Mutations in a minibinder against a Shewanella STAS/SEC14 domain-containing protein

The target is a STAS/SEC14 domain-containing protein from Shewanella.

Target sequence: MLTIRPSYADDVLTIVVSGQVTHEDIETLLFPAIEAKLQDHASIRLWYEFSADFIGITVGALWDDALLSVFHFSDFSRVVMIADMQILGAMVNTLAFMLPCPVKVFGENERQLAKVWLDEAKVVEA

Starting binder sequence: QRRMNLTPEQRRDIAEFLAVQIKELQEYYREEEGEDITKEEAVRELKAFVRALQEMDDEDLRELLSAIAEVDPELAEAVRAVLRAN

In silico complex, binder last:
Amino acid sequence: MLTIRPSYADDVLTIVVSGQVTHEDIETLLFPAIEAKLQDHASIRLWYEFSADFIGITVGALWDDALLSVFHFSDFSRVVMIADMQILGAMVNTLAFMLPCPVKVFGENERQLAKVWLDEAKVVEA
Amino acid sequence: QRRMNLTPEQRRDIAEFLAVQIKELQEYYREEEGEDITKEEAVRELKAFVRALQEMDDEDLRELLSAIAEVDPELAEAVRAVLRAN
Repeated sequence: MLTIRPSYADDVLTIVVSGQVTHEDIETLLFPAIEAKLQDHASIRLWYEFSADFIGITVGALWDDALLSVFHFSDFSRVVMIADMQILGAMVNTLAFMLPCPVKVFGENERQLAKVWLDEAKVVEA
Repeated sequence: QRRMNLTPEQRRDIAEFLAVQIKELQEYYREEEGEDITKEEAVRELKAFVRALQEMDDEDLRELLSAIAEVDPELAEAVRAVLRAN
């Protein structure tokens, strides 16, 4: 399941993933949300939260990597991933490796550090 | 721009996750398509992963391939073959 939540800044997209993320989640929720943000911003910042019950992306969703390429990962200036690293470390580290943009992974008790790091993208652009 | 250096733990994590993903993809093709695909063919299907490997500096790539070889030597050779053809 994939949920879009309110963000602390206009160019930040906040995403929560739990259980299994499907092709439908990506196509009907994630891509439209990214497109909406990119209408008003040349690039955006992503805040991903991985719930402890997250089990992955379906094989179909992984095969839809071509859909991800349509958005050109260079449209993301920074990506934060929040997860319980004892449970999700291997999966989250691999997802972070696959993204062609600056990504940093934080534990669930490090949200303030994550926000500081994500906000540094605005300073660089200024 | 060069990617940051991966830790040994991160390389092991990526290698183990890749091995699982390749087996799941081969199983998907056998069960849904009636086809047995090779590890090389399966690696080519992971376009985001291949792109990430192509953007690594040479030292980081060699270290990651070594970690993959510790998990599955045939998978490491499949990855090398895909990178060489691209």

All structures and binding effects described here are computed estimates that only experiments could confirm.

The first mutant of the starting binder, I14K+F49L+E55M, is expected to reduce affinity sharply. In the parent sequence, meaning the best design so far, I14 lies against target T94 and F97, F49 meets target F97 and M98, and E55 has no stable contact. The mutant cannot be placed reliably on the target. A charge and a smaller side chain beside this largely nonpolar patch could each be responsible.

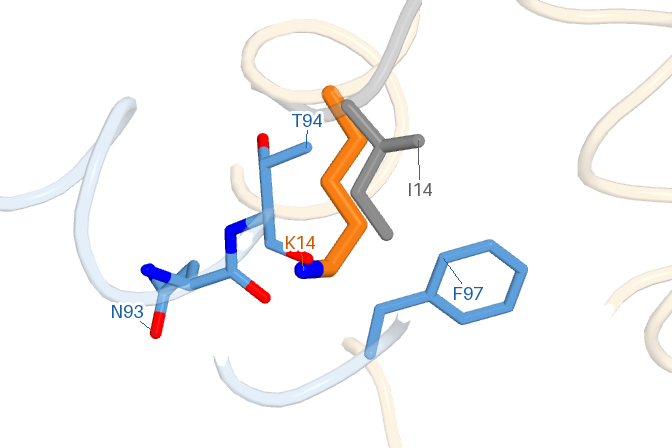
I14K near target N93, T94 and F97, with the mutant overlaid on the parent pose (old side chain gray, new orange, target residues blue). In every panel, a dashed line is a polar contact in that particular model; some don't hold up in repeat predictions, and the text doesn't count them.

F17N is predicted to be tolerated, with little change in binding. On the binder's first helix, F17 contacts target M91 and T94, while asparagine contacts A90 and T94. The aromatic ring thus seems dispensable in this background, and the parent sequence is kept.

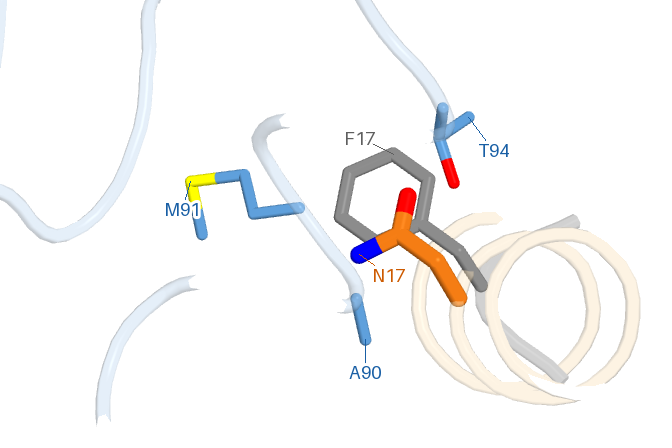
F17N with target A90, M91 and T94.

With D13E, computed binding goes down. Binder D13, also on the first helix, rests on target A90 and hydrogen-bonds to N93, whereas the mutant's binding mode is uncertain. Glutamate keeps the charge but is one methylene longer, which may fit this site less well.

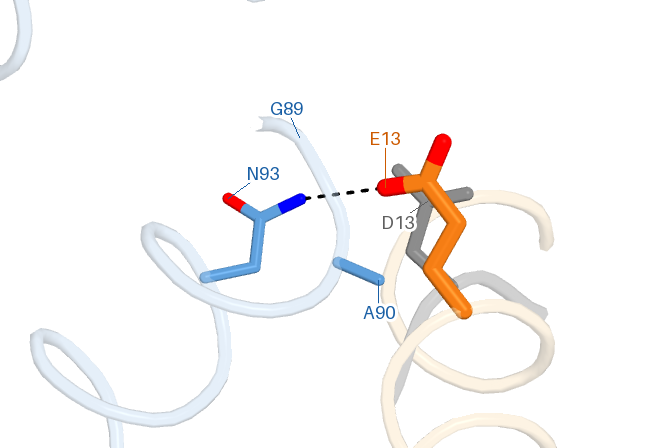
D13E with target G89, A90 and N93.

R51W leaves predicted affinity essentially unchanged. Arginine on the binder's third helix only grazes target F73; tryptophan instead lies against target P100, and binder Q21 gains contact with target L62. Aromatic rings often stack well on proline, but the added contacts bring no clear benefit, and the mutation is not retained.

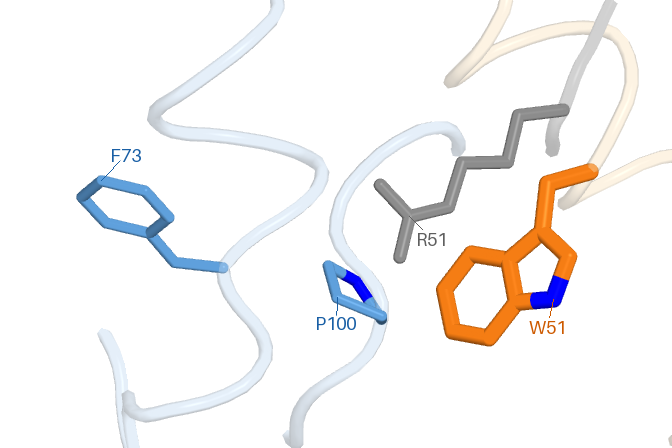
R51W with target F73 and P100.

The predicted effect of R3I+E45I is negative. Neither binder R3, in the N-terminal loop, nor E45, on the second helix, contacts the target consistently, and the mutant has no dependable modelled position. Both mutations exchange a charge for a hydrophobic group, but the contacts do not explain the decline.

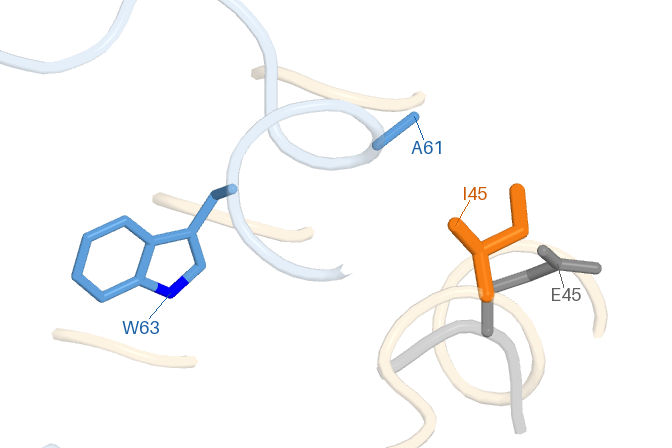
E45I with target A61 and W63.

K39Y+A48D+L65F is predicted to be damaging. Binder K39 and L65 have no regular target partners, and A48, on the third helix, just reaches target M98. An aspartate beside that nonpolar side chain could be costly to desolvate, although the mutant's placement is uncertain and the other mutations may contribute.

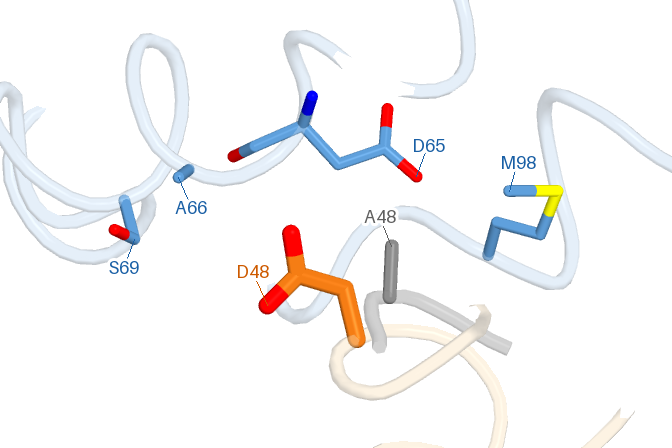
A48D near target D65, A66, S69 and M98, with the mutant overlaid on the parent pose.

R2N+F17V is expected to enhance affinity. Binder R2 has no lasting contact, but N2 hydrogen-bonds to the backbone of target A96 and L99 and touches V103. Its neighbor R3 now contacts target F97 and bonds to the M98 backbone. V17 meets target A90 and T94, giving up M91. A short amide suits the exposed backbone where a target helix runs into a loop, so anchoring of the binder's N-terminus is a plausible explanation, though neither mutation is tested alone. This mutant becomes the parent sequence.

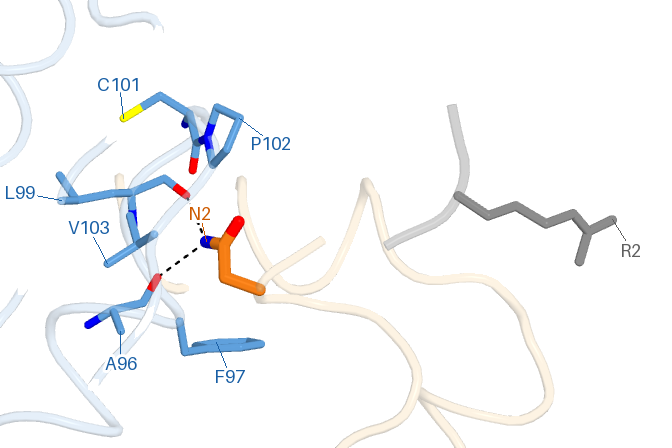
R2N with target A96, F97, L99, C101, P102 and V103, with the earlier binder overlaid on the new pose.

Computed binding goes down steeply for N2G+V17T+A48N. Glycine removes the amide that bonds to the target backbone, threonine adds a hydroxyl beside target A90 and T94, and asparagine puts a polar group where binder A48 now contacts target L68. No trustworthy arrangement emerges for the complex, and the loss cannot be assigned to one mutation.

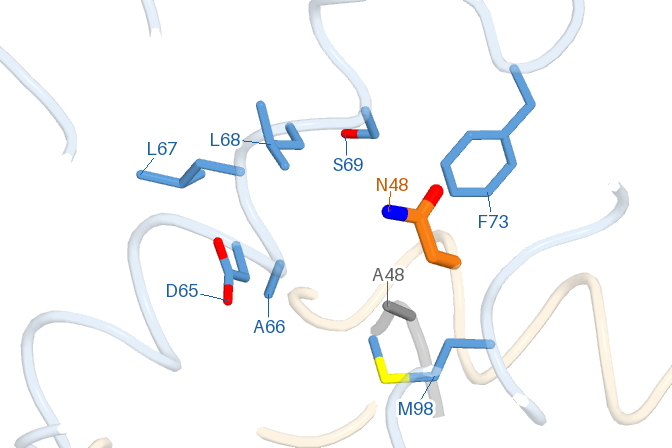
A48N with target D65, A66, L67, L68, S69, F73 and M98.

V17F+L46H+K47F is predicted to be highly advantageous. The restored F17 reaches target L62 and M91 as well as A90 and T94. In the binder loop before the third helix, L46 has no persistent contact, whereas H46 hydrogen-bonds to the target L62 backbone and nestles against W63, L68 and M98. K47 only brushes target L68, but F47 covers L68, S69 and H72. Target W63 also gains contact with binder I22 and a hydrogen bond to the binder A42 backbone. The rings appear to extend the interface over a largely hydrophobic surface, with histidine supplying a polar bond too, although their individual shares are unknown. N2 loses its bonds to target A96 and L99, and R3 no longer lies against F97. All three mutations enter the parent sequence.

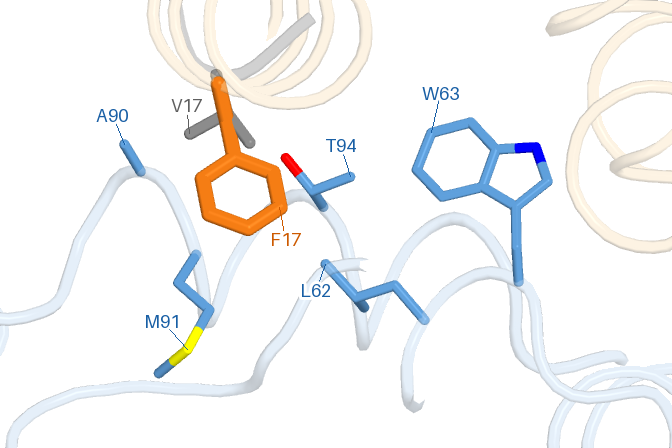
V17F with target L62, W63, A90, M91 and T94.

For I14S+L25M+F47N, the predicted effect is strongly negative. In the parent sequence, I14 contacts target T94 and F97, L25 contacts V59 and W63, and F47 contacts L68, S69 and H72. The mutant's position is unresolved. Small polar replacements at 14 and 47 probably sacrifice hydrophobic burial, and the more flexible methionine may add to the cost.

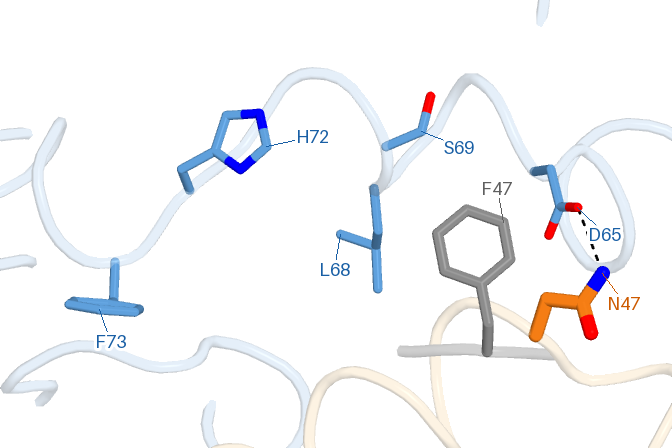
F47N with target D65, L68, S69, H72 and F73.

D13E, now made in the current parent sequence, is expected to reduce affinity greatly. Like aspartate, E13 touches target A90 and hydrogen-bonds to N93. Elsewhere, binder F47 loses target L68, while binder R3 gains a bond to the target M98 backbone. The longer side chain may shift the binder slightly, but these contacts hardly account for so large a drop.

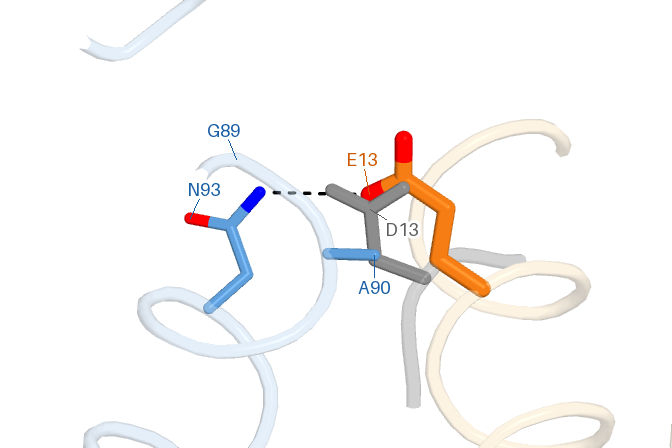
D13E with target G89, A90 and N93.

Y28M+A52I is predicted to be severely damaging. Binder position 28 skims target V59 with either side chain, and I52, on the third helix, adds target M98 to the F97 contact made by alanine. Binder R3 and E24 gain target F97 and V59, respectively. However, binder F17 loses target A90, and target W63 loses both binder L25 and the bond to binder A42. The bulkier isoleucine may wedge the partners apart, though Y28M could also contribute.

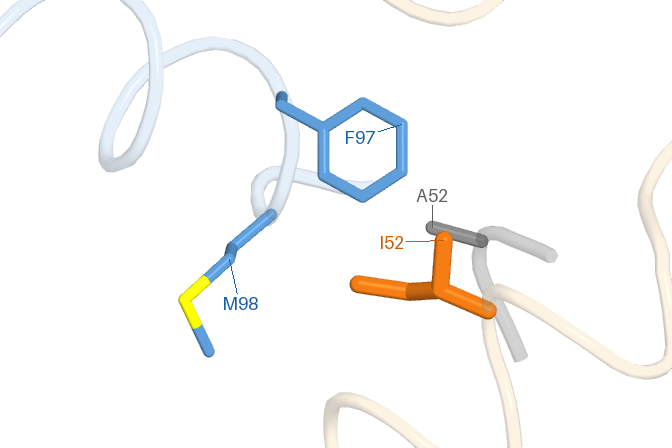
A52I with target F97 and M98.

With F17L+Y28R+A48K, computed binding goes down markedly. Leucine replaces the ring spanning target L62, A90, M91 and T94, arginine introduces charge near target V59, and lysine replaces an alanine lying against target L68 and F71. The mutant cannot be positioned with confidence. Since smaller residues at 17 are accommodated in earlier backgrounds, the new charges beside nonpolar residues are reasonable suspects.

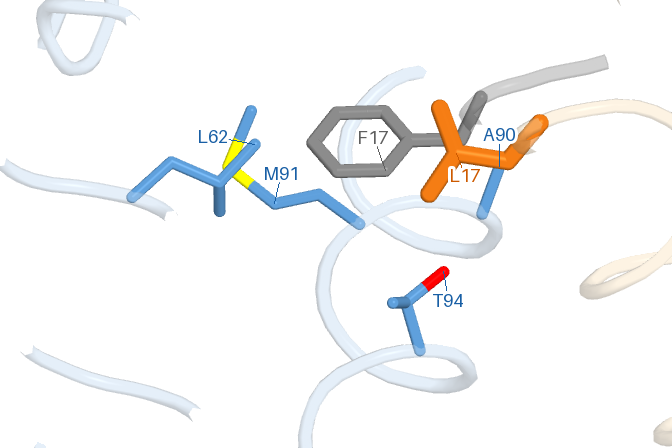
F17L with target L62, A90, M91 and T94.

The predicted effect of L18M is positive. Leucine at this position on the binder's first helix makes no sustained target contact, while methionine reaches target T94. Binder N2 also recovers its hydrogen bonds to the backbone of target A96 and L99 and adds one to C101. The longer, unbranched side chain may fill a gap and let the binder settle more favorably. L18M is carried into the parent sequence.

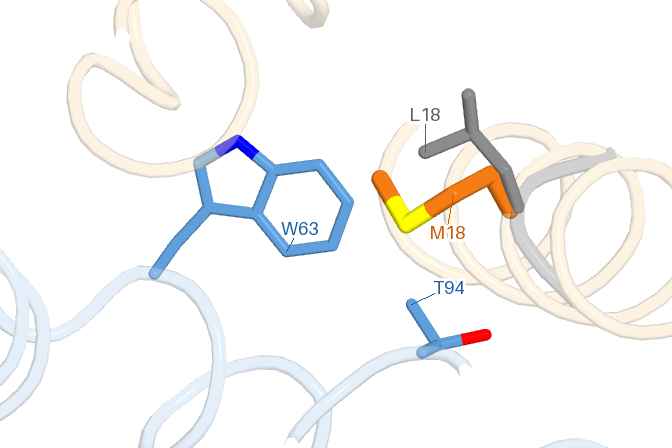
L18M with target W63 and T94.

I14L is expected to reduce affinity substantially. Binder I14 fits against target T94 and F97, but the leucine mutant yields no reliable binding mode. Because the two side chains match in size and are both nonpolar, the position of the branch probably matters here.

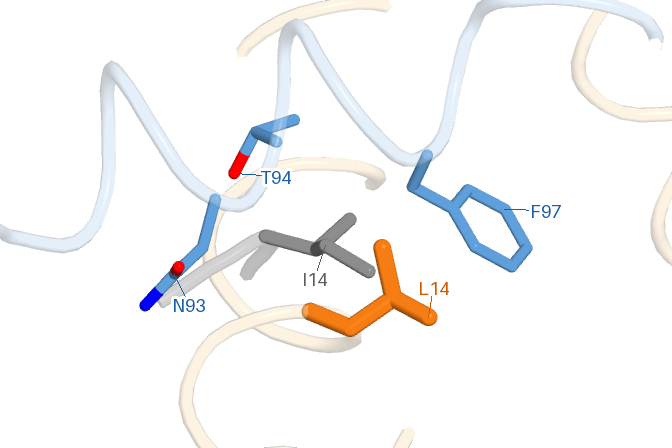
I14L with target N93, T94 and F97.

E24R+A42N is predicted to be very damaging. Binder E24 is only marginally in contact with target V59, and A42, on the second helix, hydrogen-bonds through its backbone to target W63. The mutant's orientation is undetermined. Asparagine retains that backbone but could crowd the approach of W63, and the charge reversal at 24 may also matter.

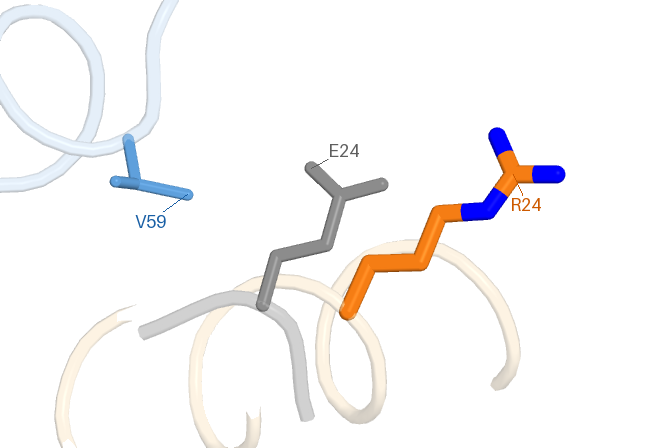
E24R near target V59, with the mutant overlaid on the parent pose.

The best design overall is the L18M mutant, which differs from the start by R2N+L18M+L46H+K47F. Its interface is modelled with confidence, and its predicted binding is far stronger than that of the starting binder.

Final binder sequence: QNRMNLTPEQRRDIAEFMAVQIKELQEYYREEEGEDITKEEAVREHFAFVRALQEMDDEDLRELLSAIAEVDPELAEAVRAVLRAN

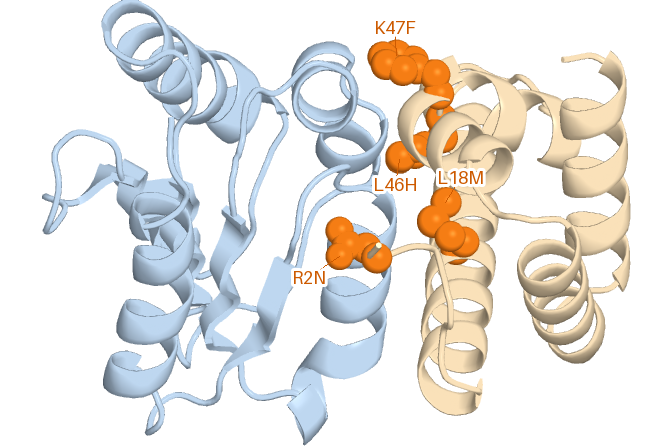
The final complex, with the target pale blue, the binder pale orange and side chains that differ from the start as orange spheres.

The predictions favor a binder that surrounds target F97 with nonpolar side chains, here L6, I14, F49, A52, L53, M56 and L64. Along the target helix bearing A90, N93 and T94, they favor binder D13, I14 and M18, with F17 bridging to target L62, although position 17 accepts other residues in earlier backgrounds. The surface formed by target W63, L68 and H72 is best served in these models by the rings of binder H46 and F47, supported by I22, L25 and a small A48. Polar groups are favored where they can meet the backbone, as binder N2 and R3 do along target A96 to C101 and binder H46 does at target L62. The clearest changes to avoid are D13E and I14L, conservative as they look. Combined mutants suggest, less firmly, avoiding polar or charged residues at binder positions 14 and 48, loss of the ring at 47, and added bulk at 42 and 52.